Engineer: The target is a dipeptidylpeptidase IV N-terminal domain-containing protein from unclassified Spirochaetota.

Target sequence: MELDHPIYRNNEDSSAEREPVFSPDGSKCAFRYRDNGIWYVNVGDEVFGGYDWVQTPRFSDDSESFGFIYKKDGLTYLNINGKIFGGYQHFAFRFVETHRVVMVYEHEGDIYIDEL

Starting minibinder: HSRRRRVRVTILSLTIEREGRNVVIRFRALVEIAGKIYRVSARIVVSDRALADLSDPRRRLERLLSYAIQVLKELIIEAFETGRPEVSADVVIN

A model of the two together, with the target as the first chain:
Amino acid sequence: MELDHPIYRNNEDSSAEREPVFSPDGSKCAFRYRDNGIWYVNVGDEVFGGYDWVQTPRFSDDSESFGFIYKKDGLTYLNINGKIFGGYQHFAFRFVETHRVVMVYEHEGDIYIDEL
Amino acid sequence: HSRRRRVRVTILSLTIEREGRNVVIRFRALVEIAGKIYRVSARIVVSDRALADLSDPRRRLERLLSYAIQVLKELIIEAFETGRPEVSADVVIN
Repeated sequence: MELDHPIYRNNEDSSAEREPVFSPDGSKCAFRYRDNGIWYVNVGDEVFGGYDWVQTPRFSDDSESFGFIYKKDGLTYLNINGKIFGGYQHFAFRFVETHRVVMVYEHEGDIYIDEL
Repeated sequence: HSRRRRVRVTILSLTIEREGRNVVIRFRALVEIAGKIYRVSARIVVSDRALADLSDPRRRLERLLSYAIQVLKELIIEAFETGRPEVSADVVIN
């Protein structure tokens, strides 16, 4: 199990970390990087970012979707295919059964499990 | 409309102990979702390298607890999606 918690990766993740992840069909490449302390994600030709921290992106098993958790201004968000969910204290997600998105998050002191 | 369900977590045990060059986090918890109870557990081995940038014991503890929280959330997802009443993880962090 890989953990991308921002506190624990910053020192090993100098400004040029480029560990690409490929979609299962090999058609897309995604990676995170840091520039002047600001985090970004590249997915194919798209760039996302301006984040306080971001996890390494993930692809769905059918290669059609990407997703990643990021932090901005003390809250956590999920970006799935460019759509943003969140503003939560804690957030985790997984692609399930090729493309379903299941997430667990903490909101207003309670823990929830939810599906997109 | 959301398919959101509340999750209740009861920590049964949580230990953090040094074992050689590693710190090992072990926890067991009950997770209740929609009236069903799952037993989740984990063993998380954290190398000295993963903590090398922190000298403050409070910051080291916070980081270790963050690892446990992250693993717990992943186990909640796994338990719910598989329906298995007991799920566990054995995790190495370097």

Analyst: Every structure and outcome here is a computed prediction, not a laboratory measurement.

Engineer: What does changing the binder's isoleucine 69 to arginine do to binding strength?

Analyst: Predicted binding strength rises sharply. Ile69, on the binder's first helix, has no steady target contact. Arginine lies against the target's His90 and forms a salt bridge with its Glu106, so length and positive charge probably both suit this spot. This becomes the best design so far.

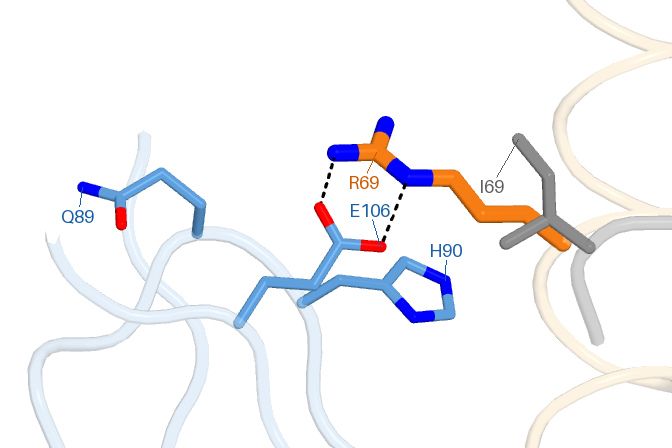
Binder isoleucine 69 to arginine, with the old side chain gray, the new one orange, and target Gln89, His90 and Glu106 blue. The close-ups each come from a single predicted structure, whose polar contacts are dashed; only those that persist from model to model count as bonds in the text.

Engineer: Is arginine 5 to tyrosine harmful or helpful?

Analyst: Very harmful, the prediction says, so Arg5 stays. Either residue, in the binder's N-terminal loop, makes a backbone hydrogen bond to the target's Ile113, and tyrosine adds side-chain contact there. The contacts don't explain the drop.

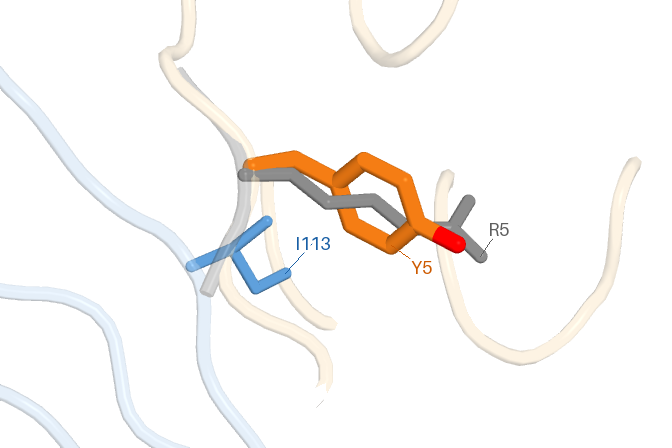
Binder arginine 5 to tyrosine, beside target Ile113.

Engineer: Would arginine 6 to phenylalanine, with valine 71 to glutamine, help or hurt the interaction?

Analyst: Hurt, as modelled, and neither is kept. In the binder's loop, Phe6 still touches the target's Asp110 but cannot keep arginine's salt bridge to it. On the helix, Gln71 loses valine's hydrophobic contact with the target's Leu3. Either loss could be responsible.

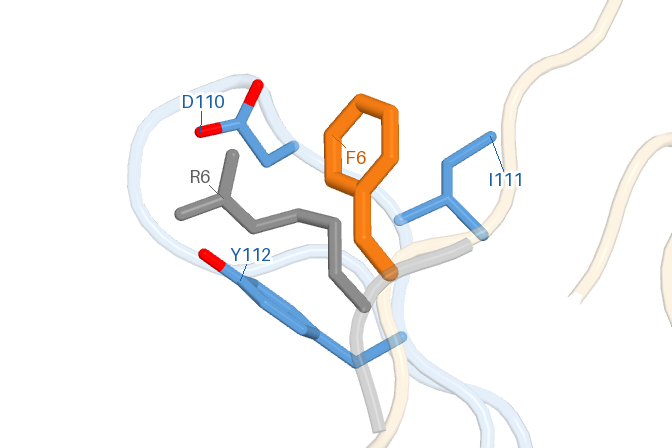
Binder arginine 6 to phenylalanine, near target Asp110, Ile111 and Tyr112.

Engineer: How does arginine 69 to threonine affect binding?

Analyst: Computed binding strength falls steeply, so Arg69 stays. Short, uncharged threonine holds neither the target's His90 nor its Glu106, and the binder's Lys73 also stops resting against Glu106. Reaching this patch appears important in this design.

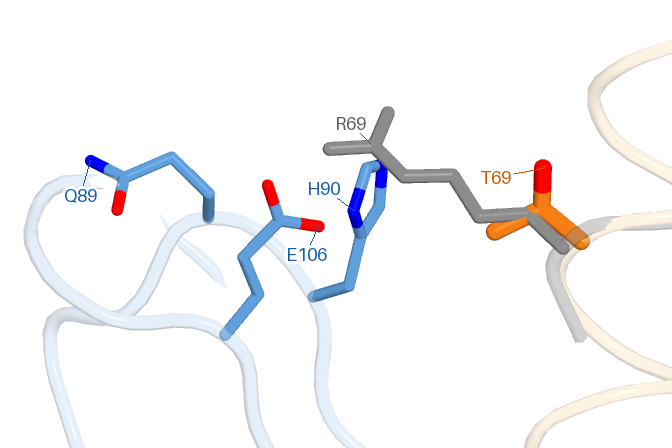
Binder arginine 69 to threonine, with target Gln89, His90 and Glu106.

Engineer: Is arginine 5 to asparagine, with phenylalanine 80 to histidine, harmful or helpful?

Analyst: Neither, by prediction, and the pair is set aside. The binder's Asn5 keeps the backbone bond to the target's Ile113, and His80, on the helix, lies against that same residue as phenylalanine does. Position 5 apparently can do without a charge, at least in this combination.

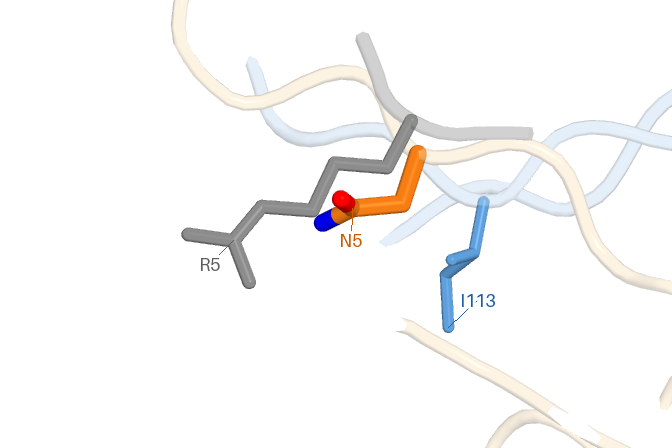
Binder arginine 5 to asparagine, beside target Ile113.

Engineer: Would arginine 4 to tyrosine help or hurt?

Analyst: It is expected to hurt, so Arg4 remains. Both loop residues touch the target's Tyr112 and Asp114 and hydrogen-bond to Asp114 through the backbone. Elsewhere, the binder's Glu81 loses a salt bridge to target Arg100, while its Glu74 gains one to target Arg94. Positive charge may suit the acidic neighbour, but the contacts give no clear cause.

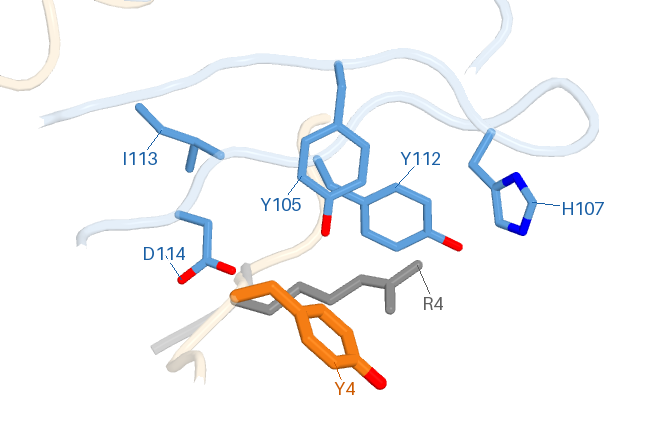
Binder arginine 4 to tyrosine, among target Tyr105, His107, Tyr112, Ile113 and Asp114.

Engineer: What is the impact of alanine 50 to leucine?

Analyst: Predicted binding weakens, and the variant is dropped. Ala50, in another binder loop, sits against the target's His5 and makes a backbone hydrogen bond to it. Leucine has no lasting contact, and the bridge from binder Arg69 to target Glu106 disappears too. The larger side chain may not fit so close to the target.

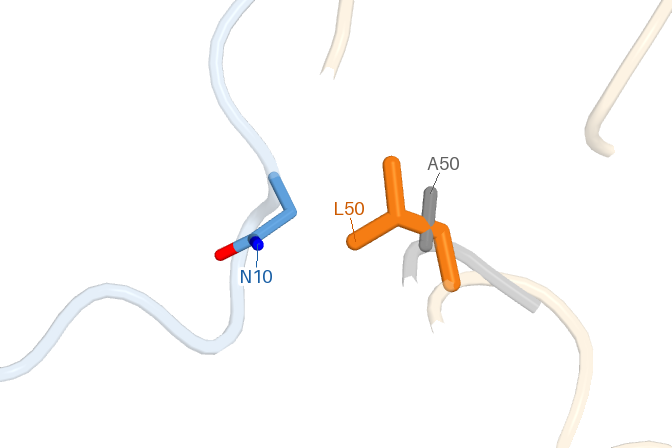
Binder alanine 50 to leucine near target Asn10, with the old binder laid onto the new pose.

Engineer: Is isoleucine 77 to methionine harmful or helpful?

Analyst: Harmful, in the prediction, so Ile77 stays. From the binder's helix, it covers the target's strand residues Phe93, Arg94, Val102 and Val104. Methionine touches these and target Ala92 as well, so lost coverage is not the explanation. Its flexible chain may fit less snugly than a branched one.

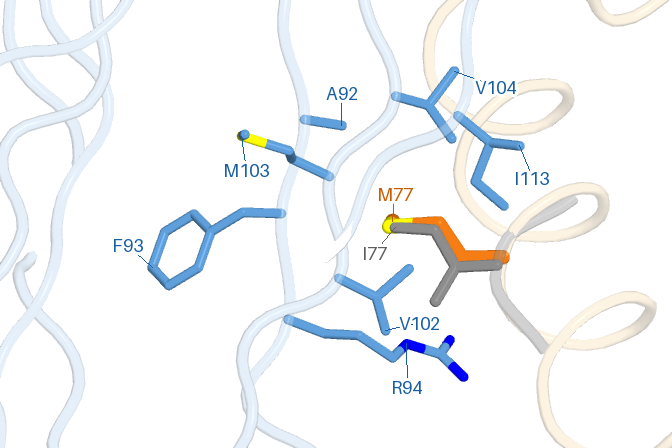
Binder isoleucine 77 to methionine, over target Ala92, Phe93, Arg94, Val102, Met103, Val104 and Ile113.

Engineer: Would lysine 73 to valine help or hurt?

Analyst: Help, according to the prediction, making this the best design so far. The helix residue Lys73 hydrogen-bonds to the target's His90 and forms a salt bridge with its Glu106. Valine gives those up, keeps contact with target Ala92 and Val104, and adds Phe91. The pose shifts, and the binder's Gln70 now hydrogen-bonds to target His90 and the backbone of target Phe91. A compact hydrophobic residue probably seats the helix better on this nonpolar patch.

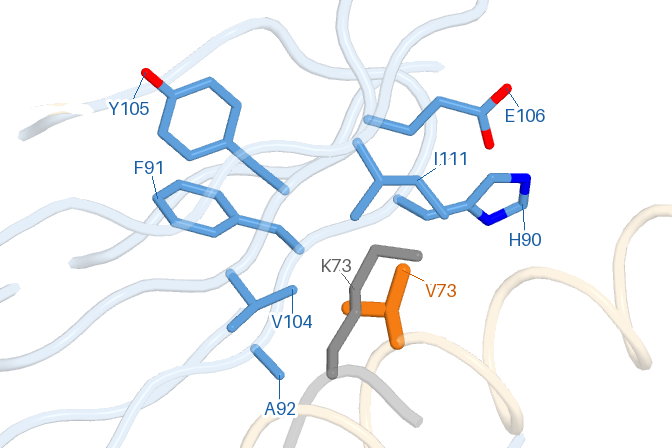
Binder lysine 73 to valine, with target His90, Phe91, Ala92, Val104, Tyr105, Glu106 and Ile111.

Engineer: What does valine 7 to isoleucine do to binding strength?

Analyst: Computed strength barely changes, and Val7 is retained. Both loop residues make a backbone hydrogen bond to the target's Ile111 and lie along its Ile111, Tyr112 and Ile113. The extra carbon finds no new partner.

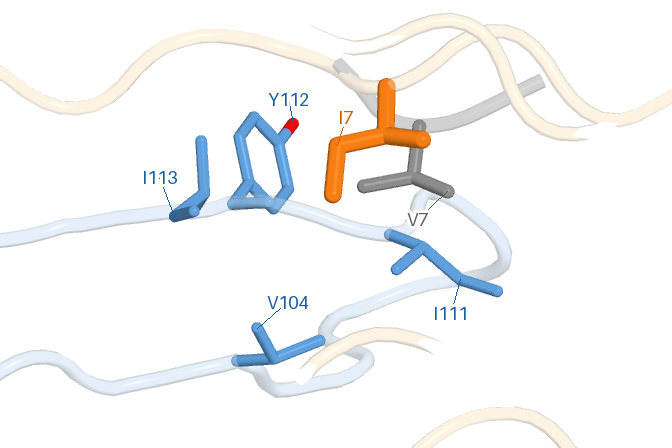
Binder valine 7 to isoleucine, with target Val104, Ile111, Tyr112 and Ile113.

Engineer: Is isoleucine 76 to valine harmful or helpful?

Analyst: Neither, as modelled, so Ile76 stays. The shorter helix residue keeps the target's Val104 but loses its Ile111, and the binder's Gln70 loses its bond to target His90. The interface seems to tolerate that much trimming.

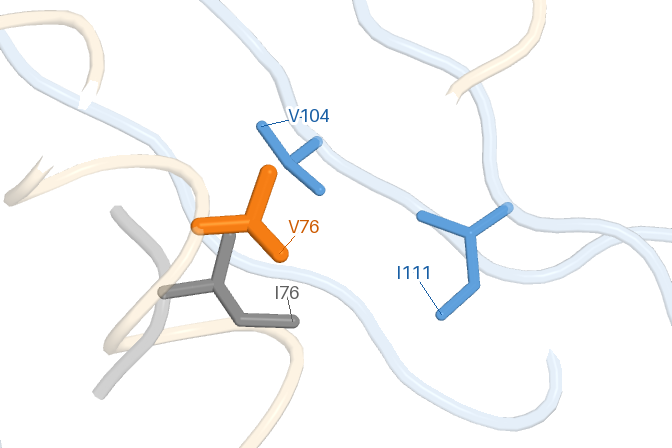
Binder isoleucine 76 to valine, against target Val104 and Ile111.

Engineer: Would glutamate 81 to alanine help or hurt?

Analyst: Neither is predicted, and it isn't adopted. Alanine, on the binder's helix, still touches the target's Arg94 but loses glutamate's salt bridge to it. The binder's Glu74 also lets go of that arginine while its Glu78 takes over, which may make the charge at 81 dispensable.

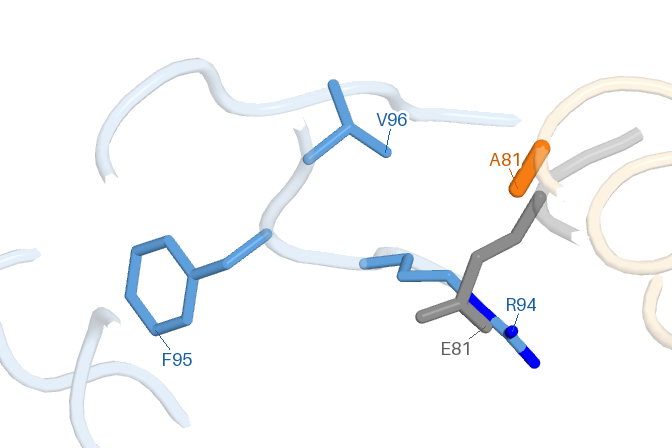
Binder glutamate 81 to alanine, near target Arg94, Phe95 and Val96.

Engineer: How do glutamine 70 to tyrosine and valine 73 to leucine together affect binding?

Analyst: Predicted binding is about the same, so neither carries forward. The binder's Tyr70 trades glutamine's hydrogen bonds to target His90 and Phe91 for contact with target Leu3, Ile7 and Ala92. The binder's Leu73 keeps target Phe91 and Val104, loses Ala92, and reaches His90 and Ile111. Added hydrophobic contact may offset the lost bonds.

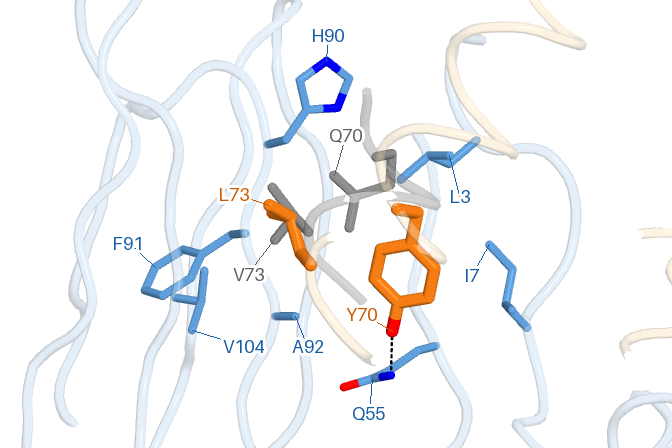
Binder glutamine 70 to tyrosine and valine 73 to leucine, with target Leu3, Ile7, Gln55, His90, Phe91, Ala92 and Val104.

Engineer: Is isoleucine 77 to leucine, with glutamate 81 to valine, harmful or helpful?

Analyst: Helpful, by prediction, and both join the best design so far. The binder's Leu77 covers the same target patch as isoleucine, apart from Met103. Its Val81 still touches target Arg94 and extends onto target Val96 and Val102, while binder Glu78 supplies the salt bridge to Arg94. A more continuous hydrophobic face is a plausible cause, but neither substitution can be credited alone.

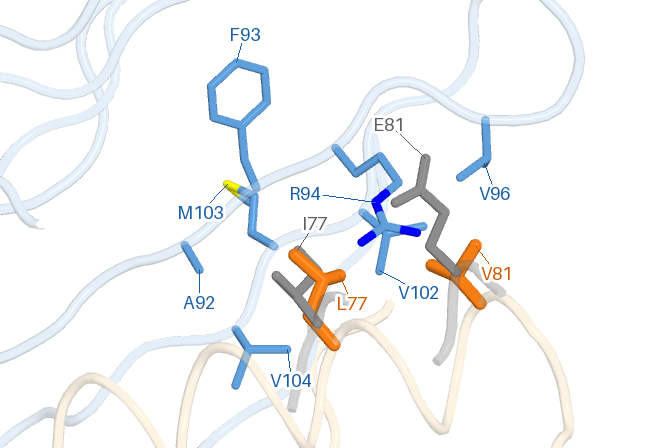
Binder isoleucine 77 to leucine and glutamate 81 to valine, over target Ala92, Phe93, Arg94, Val96, Val102, Met103 and Val104.

Engineer: In this design, would isoleucine 76 to valine help or hurt?

Analyst: Again neither, computationally, and Ile76 remains. Valine keeps the target's Val104 and exchanges its Ile111 for its Ile113, while the binder's Val73 picks up Ile111. Neighbouring side chains seem able to share this surface.

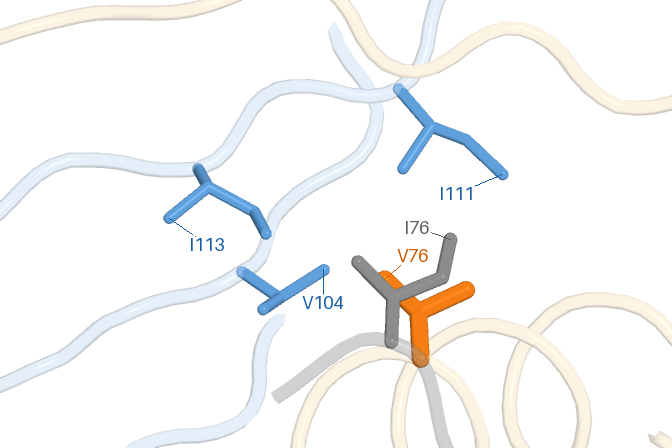
Binder isoleucine 76 to valine, with target Val104, Ile111 and Ile113.

Engineer: What is the impact of valine 7 to alanine?

Analyst: Modelled binding strength is essentially unaffected, and Val7 stays. Alanine loses the target's Tyr112 and Ile113 but still touches its Ile111 and keeps the backbone bond there. As isoleucine is also neutral, backbone pairing probably matters more here than side-chain size.

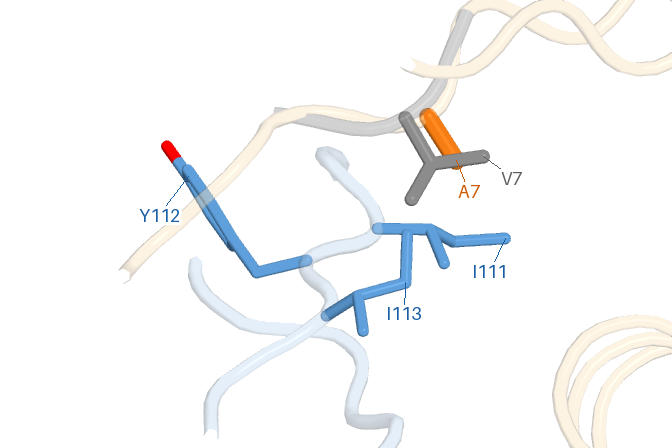
Binder valine 7 to alanine, along target Ile111, Tyr112 and Ile113.

Engineer: Is arginine 69 to threonine, with valine 71 to aspartate, harmful or helpful?

Analyst: Neither, the prediction suggests, so the pair isn't kept. The pose shifts, and the binder's Thr69 touches the target's His90, though the bridge to target Glu106 is gone. The binder's Asp71 replaces valine's contact with target His5 with a salt bridge to target Arg9. That may compensate, but the design has also changed since threonine alone fared so poorly, so the cause is uncertain.

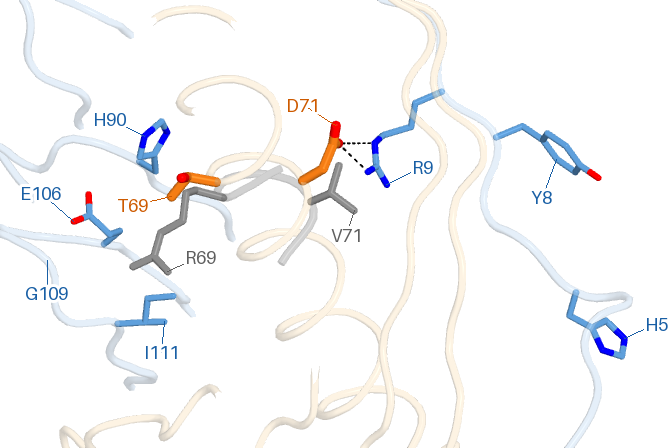
Binder arginine 69 to threonine and valine 71 to aspartate, with target His5, Tyr8, Arg9, His90, Glu106, Gly109 and Ile111.

Engineer: Which design is best overall?

Analyst: The one carrying isoleucine 69 to arginine, lysine 73 to valine, isoleucine 77 to leucine and glutamate 81 to valine. It is predicted to bind far better than the start, with a confidently modelled interface.

Final sequence: HSRRRRVRVTILSLTIEREGRNVVIRFRALVEIAGKIYRVSARIVVSDRALADLSDPRRRLERLLSYARQVLVELILEAFVTGRPEVSADVVIN

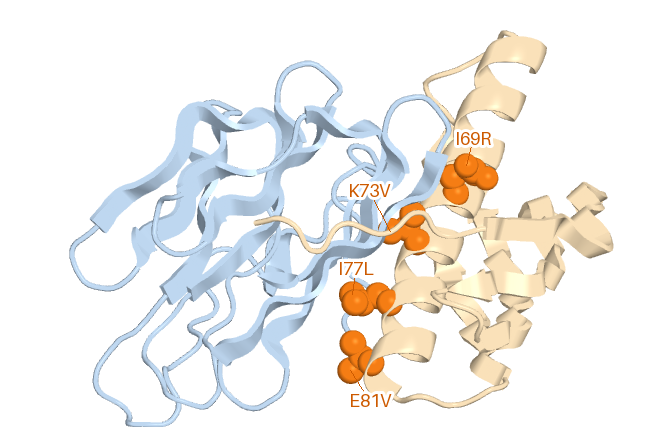
The whole final complex, with the target pale blue, the binder pale orange, and side chains that differ from the start as orange spheres.

Engineer: What does this target want from a binder?

Analyst: The predictions favor a helix laying compact hydrophobic side chains across the target's Phe91, Ala92, Val96, Val102 and Val104. Binder Val73, Leu77 and Val81 do this, supported by isoleucine or valine at 76. Polar contacts border that patch: binder Arg69 reaches target His90 and Glu106, binder Gln70 hydrogen-bonds to target His90 and Phe91, and binder Glu78 pairs with target Arg94. Arginine at 69 gives the largest predicted gain, though threonine is tolerated in the later design with Asp71.

They also favor a loop pairing its backbone with the target's Ile111 and Ile113 through binder positions 7 and 5. Position 7 accepts alanine, valine or isoleucine, and arginines at 4 to 6 suit this acidic stretch of the target.

In the designs where they appear, the predictions count against tyrosine at binder position 4 or 5, Phe6 combined with Gln71, leucine at 50, methionine at 77 and a lone switch to threonine at 69. They also prefer valine to lysine at 73, even at the cost of a salt bridge.